The target is the bacterial response regulator MprA.

Target sequence: MKILIAEDDWASRNLVQHALRKENHELVVTHDGREAWEAVQADDAPRLLILDWMMPEMDGLDLCRQIRENPELGHRYIIFLTSKSDVDEMIKAFDCGADDFLAKPFDQQELLARVRVGERILNLQRSLAQRVDELEGALSQVKRLQGLIPICSYCHKVRNDEDYWQRVEGYITERSEATFSHAICPECQEKIVKPQIEELRREQLERNAMKDSQSPRGKRQDVPGK

Starting nanobody binder, numbered sequentially along the chain: EVQVVESGGGLVQPGGSLRLSCAASGFTPGQRIAAIAWYRQAPGNQHERVAIISSSGSTTYRDSVKGRFTISRDNAKNTGYLQMNSLKSEDTAVYYCATDVWRGPGSSEAKTYWGQGTQVTVSS

Modelled complex:
């Protein structure tokens, strides 16, 4: 996972780099809030952020607020690095929308555990967003088939959104996942298909009778139409 | 390998000025300086960060030097500068330049490179 750190304490930053490299994370290093803000806006921006509270120009609190005030960026998981003596910082960071804290000095296992929680939450958010998008798409398809559909009284074509008349089959196929199969209804079976089959059978019997009268064979292979 | 060299230290009277330079070289393709910082250490004391400048130009200063010191950088020369004005005896220390260098394109992982230090002495 790509992870951003905004930290100007190089000892802390190096500990984070060492720990995260072991778990195959890609680390984006920034040294002030402006660099971090630019990094968050990049095309392949990190979704998990590790921010120091005290940074020049734009401190971690200001950066957190800026990210939360721009919903088009999507959700970011924010872990603040803080000192043990700064309980007030912890309260203010949660109020601005931070997701977690890590007190300095920290051990490597604690850092990795908090990062794994962040990864899990980010993955769940991505999965939820995908499911919402799928549901919205499915609902839109249902709505495209609702309402009054103009149909010609004579040929039964339907009028599409561009005021052209088209076959019902095309209209439905273009606006849904439905496909058509070939079948013959019972009425058409009786009124059209069966008479045509009986006519072909009669024609074949007449041809066989003519061939038999011209041939001394005398053998019959026909099955009476019953 | 990236190498960092400081220059510009020396002896100066209280109230005087010095300008320190930090030149970085030895970059491989894709490497570039993310941040430049100055640290100092007086005898018997721990290292302390004096100033830092980021790639965006943002600066942070130690309270004891605010208003007297100015950090800047020249990206074309891969060089950082520390202008030290109104120097006090308390500013006497070895000054170290550190550069944090991105290891590839974009804001990738970074590695810190340190110079060997330059002595600044403020005495009458």
């Amino acid at each position: 996972m790509k992870i951003l750190i905004a930290e100007d304490d190089w000892a802390s930053r190096n500990l984070v780099q060492h720990a995260l490299r072991k778990e195959n994370h890609e680390l984006v290093v920034t040294h002030d809030g402006r660099e971090a803000w630019e990094a968050v806006q990049a095309d392949d921006a990190p979704r998990l952020l590790i921010l120091d509270w005290m940074m020049p120009e734009m401190d971690g609190l200001d950066l957190c607020r800026q990210i939360r005030e721009n919903p088009e960026l999507g959700h970011r998981y924010i872990i603040f690095l803080t000192s043990k003596s700064d309980v007030d910082e912890m309260i203010k960071a949660f109020d601005c929308g931070a997701d977690d804290f890590l007190a300095k000095p920290f051990d490597q296992q604690e850092l990795l555990a908090r990062v794994r929680v962040g990864e899990r939450i980010l993955n769940l958010q991505r999965s939820l967003a995908q499911r919402v998008d799928e549901l919205e798409g499915a609902l839109s398809q249902v709505k495209r088939l609702q309402g009054l559909i103009p149909i010609c009284s004579y040929c039964h074509k339907v009028r599409n959104d561009e005021d052209y008349w088209q076959r019902v089959e095309g209209y439905i196929t273009e606006r849904s996942e439905a496909t058509f199969s070939h079948a013959i209804c019972p009425e058409c079976q009786e009124k059209i298909v069966k008479p045509q089959i009986e006519e072909l059978r009669r024609e074949q019997l007449e041809r066989n009778a003519m061939k038999d009268s011209q041939s001394p064979r005398g053998k019959r292979q026909d099955v009476p139409g019953k | 390998e990236v190498q960092v060299v400081e220059s510009g230290g020396g002896l100066v009277q209280p109230g005087g000025s010095l300008r320190l330079s930090c030149a970085a070289s030895g970059f491989t393709p894709g490497q570039r300086i993310a941040a430049i910082a100055w640290y100092r250490q007086a005898p018997g004391n721990q290292h302390e960060r004096v100033a830092i400048i980021s790639s965006s130009g943002s600066t942070t200063y130690r309270d004891s030097v605010k208003g007297r010191f100015t950090i800047s950088r020249d990206n074309a020369k891969n060089t950082g500068y520390l202008q030290m004005n109104s120097l006090k005896s308390e500013d006497t220390a070895v000054y170290y330049c550190a550069t944090d260098v991105w290891r590839g394109p974009g804001s990738s992982e970074a590695k810190t490179y340190w110079g060997q230090g330059t002595q600044v002495t403020v005495s009458s």

All structures and binding effects here are computational predictions, not experimental measurements.

## Trial 1

How do the binder swaps Ile52→Arg, Ala98→Trp and Asp100→Val affect the thermodynamic favourability of binding?

Result: It is predicted to go down. All three original residues, in CDR2 and CDR3, touch target Trp10, and Asp100 also forms a salt bridge with target Arg13. The variant cannot be placed reliably, so crowding and lost charge pairing are only possible causes. The starting design stays.

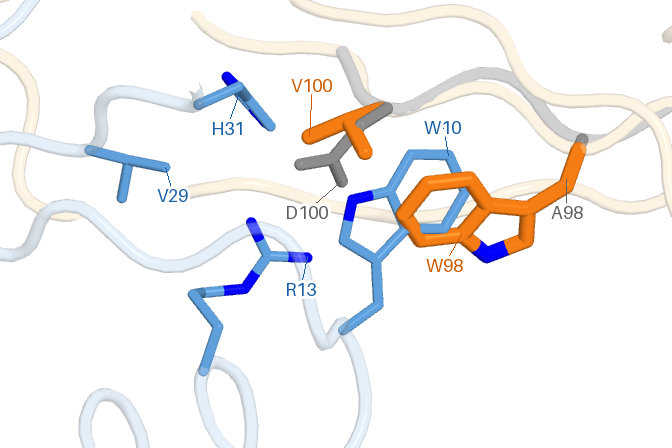
Asp100→Val and Ala98→Trp on the earlier pose, with old side chains gray, new ones orange, and target Trp10, Arg13 and His31 blue. Only one of the repeated predictions is pictured each time, with dashes for its possible hydrogen bonds; the text follows the consensus of the predictions, so the two can differ.

## Trial 2

Is binding stronger or weaker with Ser108→Tyr in CDR3?

Result: Stronger, by prediction. The backbone hydrogen bond to target Val29 remains, and the ring adds packing against target Val28 and Ala39. This nonpolar contact may outweigh losses elsewhere at target Trp10 and Gln17. The swap is kept.

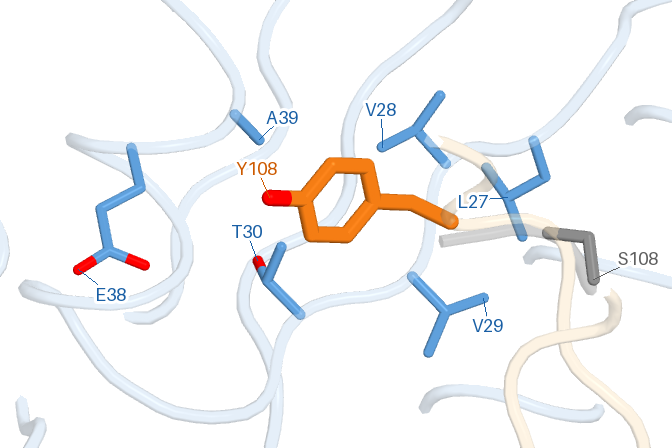
Ser108→Tyr beside target Val28, Val29 and Ala39.

## Trial 3

Would you expect Ser54→His, Asp100→Ser and Glu109→Leu to improve, impair or maintain binding?

Result: They are predicted to impair it greatly and are dropped. Binder Ser54 hydrogen-bonds to target Asp32, binder Asp100 pairs with target Arg13, and binder Glu109 only grazes target Leu27. Losing the polar links could matter, but no dependable structure shows the new contacts.

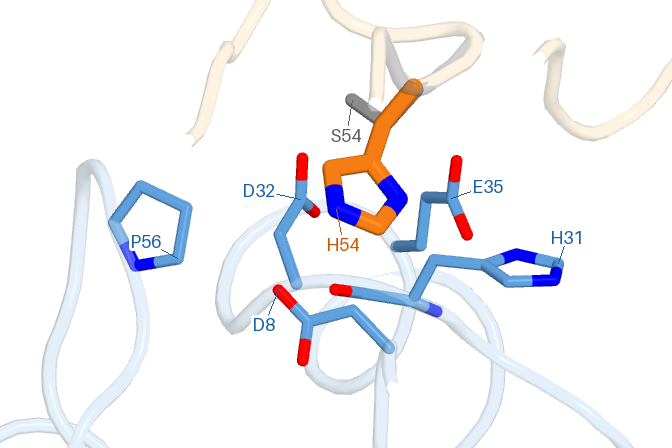
Ser54→His on the earlier pose, near target His31 and Asp32.

## Trial 4

Do Asp100→Glu and Trp102→Tyr in CDR3 make the binder–target association less stable?

Result: Yes, the modelled association is far less stable, and neither swap stays. Glutamate retains the charge that suits target Arg13 but reaches further, while tyrosine may not reproduce tryptophan's hydrogen bond to the target's Val29 backbone. The variant's placement is uncertain, so both explanations are tentative.

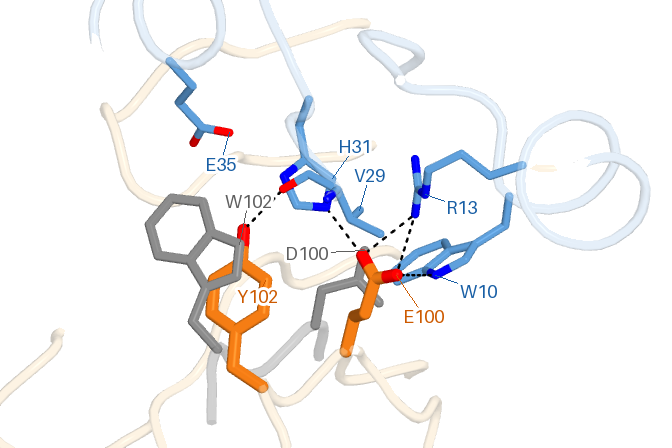
Asp100→Glu and Trp102→Tyr with target Arg13, Val29 and His31.

## Trial 5

What happens to the favourability of binding with Ser55→Tyr, Ser58→Trp and Tyr108→Arg?

Result: It falls sharply in the prediction. The two CDR2 serines hydrogen-bond to target Glu35 and Asp32 respectively, where large rings may not fit, and arginine replaces the ring lying against target Val28 and Ala39. No trustworthy arrangement emerges to test these ideas. The best design so far is unchanged.

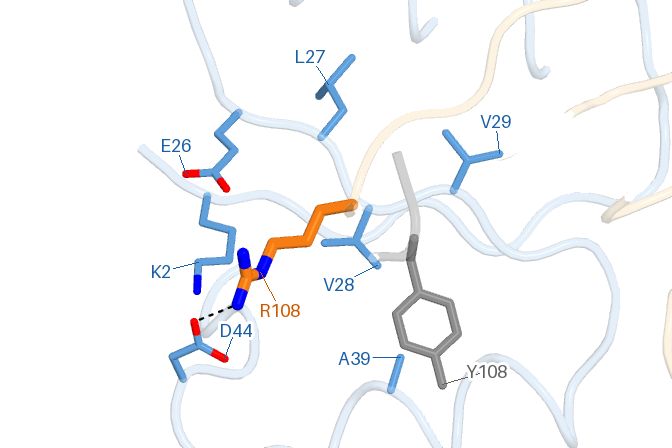
Tyr108→Arg near target Val28, Val29 and Ala39.

## Trial 6

Pick the word for binding after Ser107→Tyr, Tyr108→Ser and Glu109→Asp in CDR3: stronger or weaker?

Result: Much stronger, as computed, and all three carry forward. Binder Ser107 has no lasting contact, whereas Tyr107 rests against target Thr30, Glu35, Glu38 and Ala39 and hydrogen-bonds to Glu38. Binder Ser108 gives up the ring's packing but keeps the backbone bond.

Unlike the longer glutamate, binder Asp109 forms a salt bridge with target Arg21, a hydrogen bond to target Gln17 and a backbone bond to target Leu27. Both new sets of contacts plausibly contribute.

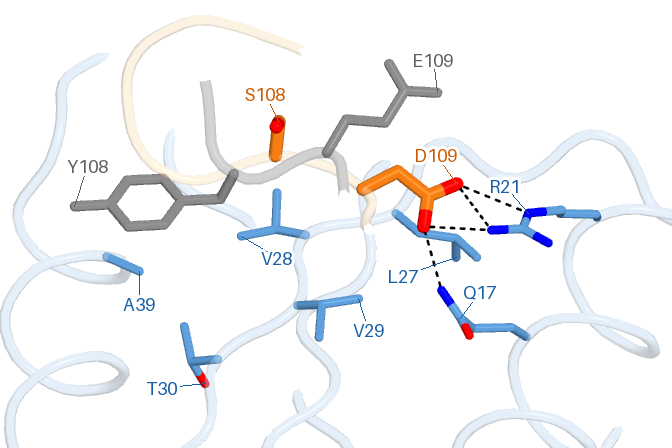
Tyr108→Ser and Glu109→Asp with target Gln17, Arg21, Leu27 and Val29.

## Trial 7

Is Ala110→Tyr in CDR3 likely to improve, impair or maintain binding?

Result: Severe impairment is predicted, so alanine stays. It nestles against target Val29 while its backbone bonds to target Gln17 and Arg21. A rigid ring may be too large here, though the variant's contacts cannot be established.

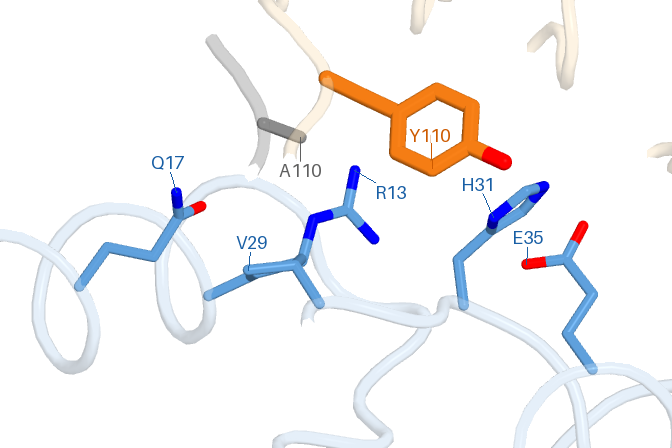
Ala110→Tyr near target Arg13, Gln17 and Val29.

## Trial 8

Do Ser58→Ile, Asp100→Pro and Asp109→Glu destabilise the association?

Result: Yes, its computed stability drops steeply, and the swaps are discarded. Isoleucine lacks the hydroxyl that suits target Asp32 and Glu57, proline cannot form a salt bridge with target Arg13, and glutamate lengthens a side chain already paired with target Arg21. Without a reliable structure, any could be responsible.

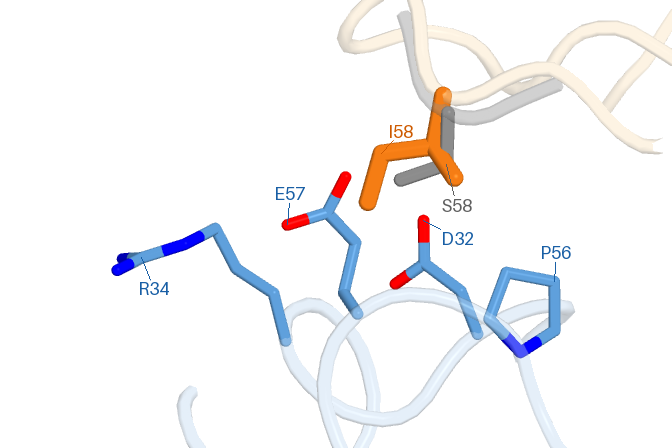
Ser58→Ile on the earlier pose, beside target Asp32, Pro56 and Glu57.

## Trial 9

How is the favourability of binding affected by Ala98→Val and Ala110→Ile in CDR3?

Result: It is predicted to go up, and both swaps are kept. Binder Ile110 extends alanine's packing from target Val29 to Arg13 and His31, retaining the backbone bond to target Arg21 but not Gln17. Binder Val98 loses alanine's contact with target Trp10, which framework Trp114 now touches. Isoleucine may fill space that tyrosine overfills, but its effect is not isolated.

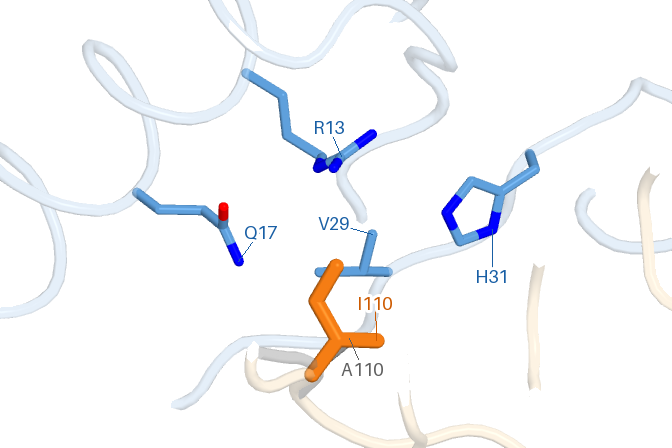
Ala110→Ile with target Arg13, Val29 and His31.

## Trial 10

Does the variant with Ser54→Tyr and Asp109→Glu bind more strongly or more weakly?

Result: More weakly, by prediction, so it is set aside. Binder Tyr54 trades the hydrogen bond to target Asp32 for one to Asp8 and adds packing, while framework Arg49 loses its bond to that target residue's backbone. Binder Glu109 keeps the salt bridge but loses hydrogen bonds to target Gln17 and Leu27. The added packing apparently fails to compensate.

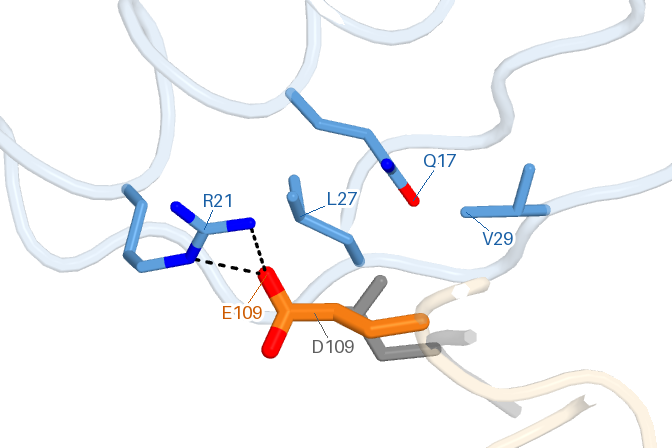
Asp109→Glu beside target Gln17, Arg21 and Leu27.

## Trial 11

Do you estimate that Arg103→Phe and Tyr107→Thr in CDR3 improve, impair or maintain binding?

Result: They are expected to impair it greatly, and neither is kept. Phenylalanine removes a positive charge close to target Arg21 but finds no steady partner. Threonine touches only target Val28, and the loss of tyrosine's broad contact probably outweighs any relief from repulsion.

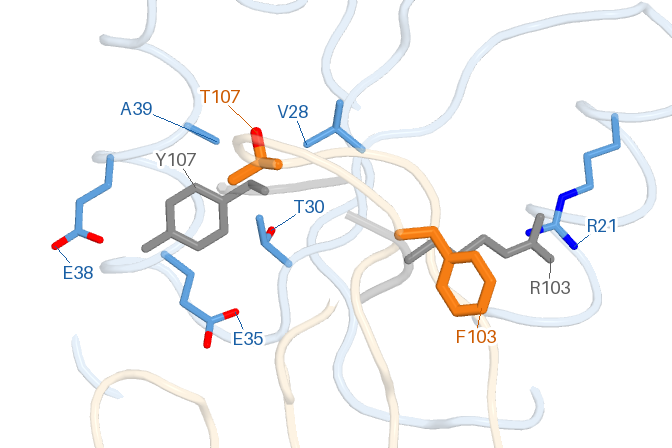
Tyr107→Thr and Arg103→Phe with target Arg21, Val28 and Glu38.

## Trial 12

Does Tyr107→Lys make the association less stable?

Result: Yes, far less stable in the model, so tyrosine stays. Lysine gains a salt bridge to target Glu38 and a backbone bond to target Val29, but forfeits the ring's packing. Binder Ser108 loses its own bond to that valine, and binder Asp109 disengages from target Gln17 and Arg21. Complementary charge seems a poor substitute for aromatic contact here.

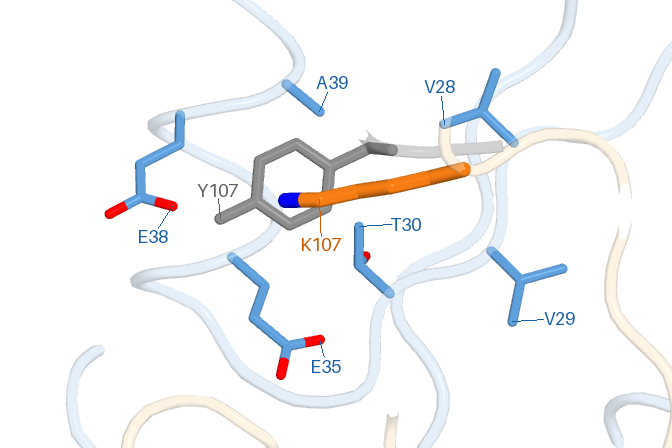
Tyr107→Lys near target Val29, Glu35 and Glu38.

## Trial 13

What do Ala34→His in CDR1 and Ser56→Asp in CDR2 do to the favourability of binding?

Result: Predicted favourability falls sharply, and both are dropped. Binder Ala34 only brushes target His31 and Glu35, while binder Ser56 hydrogen-bonds to target Asp32. Aspartate could repel that acid and histidine could crowd its neighbours, but the variant's position is unresolved.

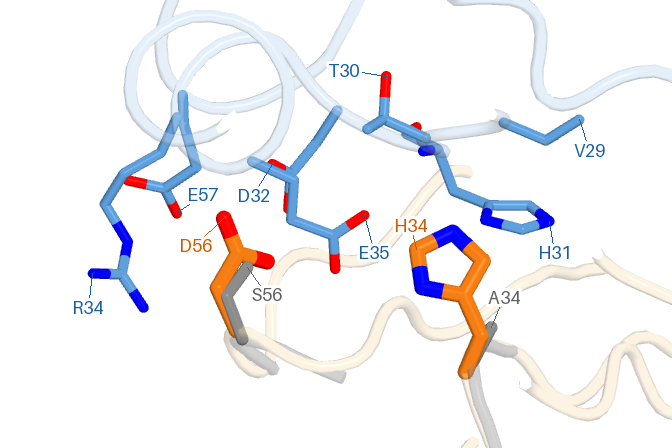
Ser56→Asp and Ala34→His on the earlier pose, near target His31, Asp32 and Glu35.

## Trial 14

Stronger or weaker: which describes binding with Ser58→Thr, Thr59→Ser and Ser108→Thr?

Result: Weaker, as modelled, so the best design so far stands. Binder Thr58 keeps the hydrogen bond to target Asp32 but not Glu57, and binder Ser59 loses a faint touch on target Pro56. Binder Thr108 lacks the backbone bond to target Val29. Since tyrosine preserves that bond, threonine's branching may matter more than its size, though the swaps' effects cannot be separated.

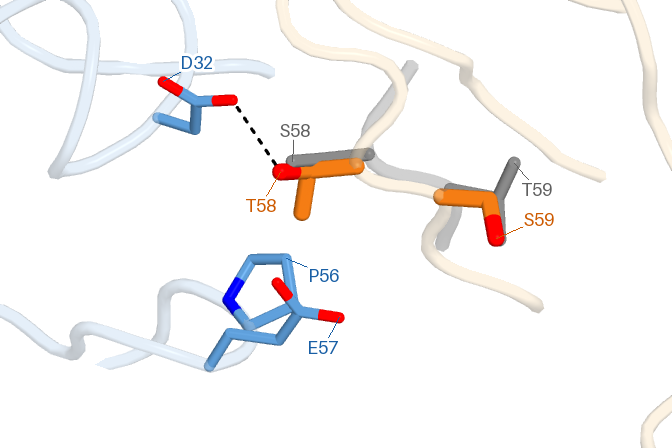
Ser58→Thr and Thr59→Ser with target Asp32, Pro56 and Glu57.

## What the predictions favour

The best design overall comes from trial 9. It carries Ala98→Val, Ser107→Tyr, Glu109→Asp and Ala110→Ile, and is predicted to bind far better than the start.

Final sequence: EVQVVESGGGLVQPGGSLRLSCAASGFTPGQRIAAIAWYRQAPGNQHERVAIISSSGSTTYRDSVKGRFTISRDNAKNTGYLQMNSLKSEDTAVYYCVTDVWRGPGYSDIKTYWGQGTQVTVSS

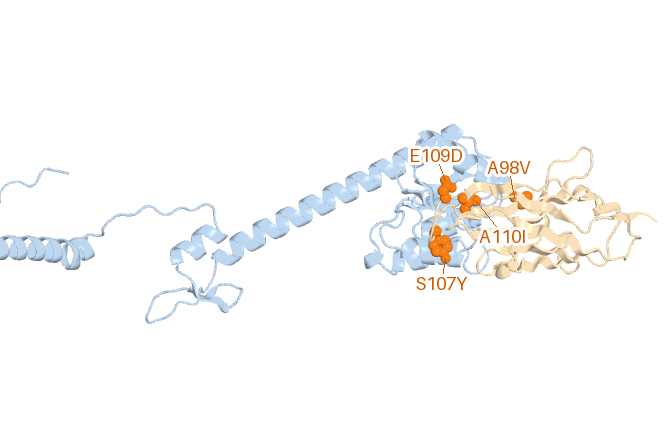
The final complex, with the target pale blue, the binder pale orange and side chains that differ from the start as orange spheres.

In the binder's CDR3, the predictions favour aromatic Tyr107 against the target helix bearing Glu35 and Glu38, Ser108 backbone-bonded to target Val29, and aliphatic Ile110 beside it. Short acids at binder positions 100 and 109 pair with target Arg13 and Arg21. In CDR2, small hydroxyl side chains at 54, 55, 56 and 58 suit the target's acidic Asp32, Glu35 and Glu57.

Single swaps argue against lysine at binder position 107 and tyrosine at 110. Combined swaps suggest, less firmly, avoiding bulk or negative charge among the CDR2 serines, replacing binder Asp100, or lengthening binder Asp109.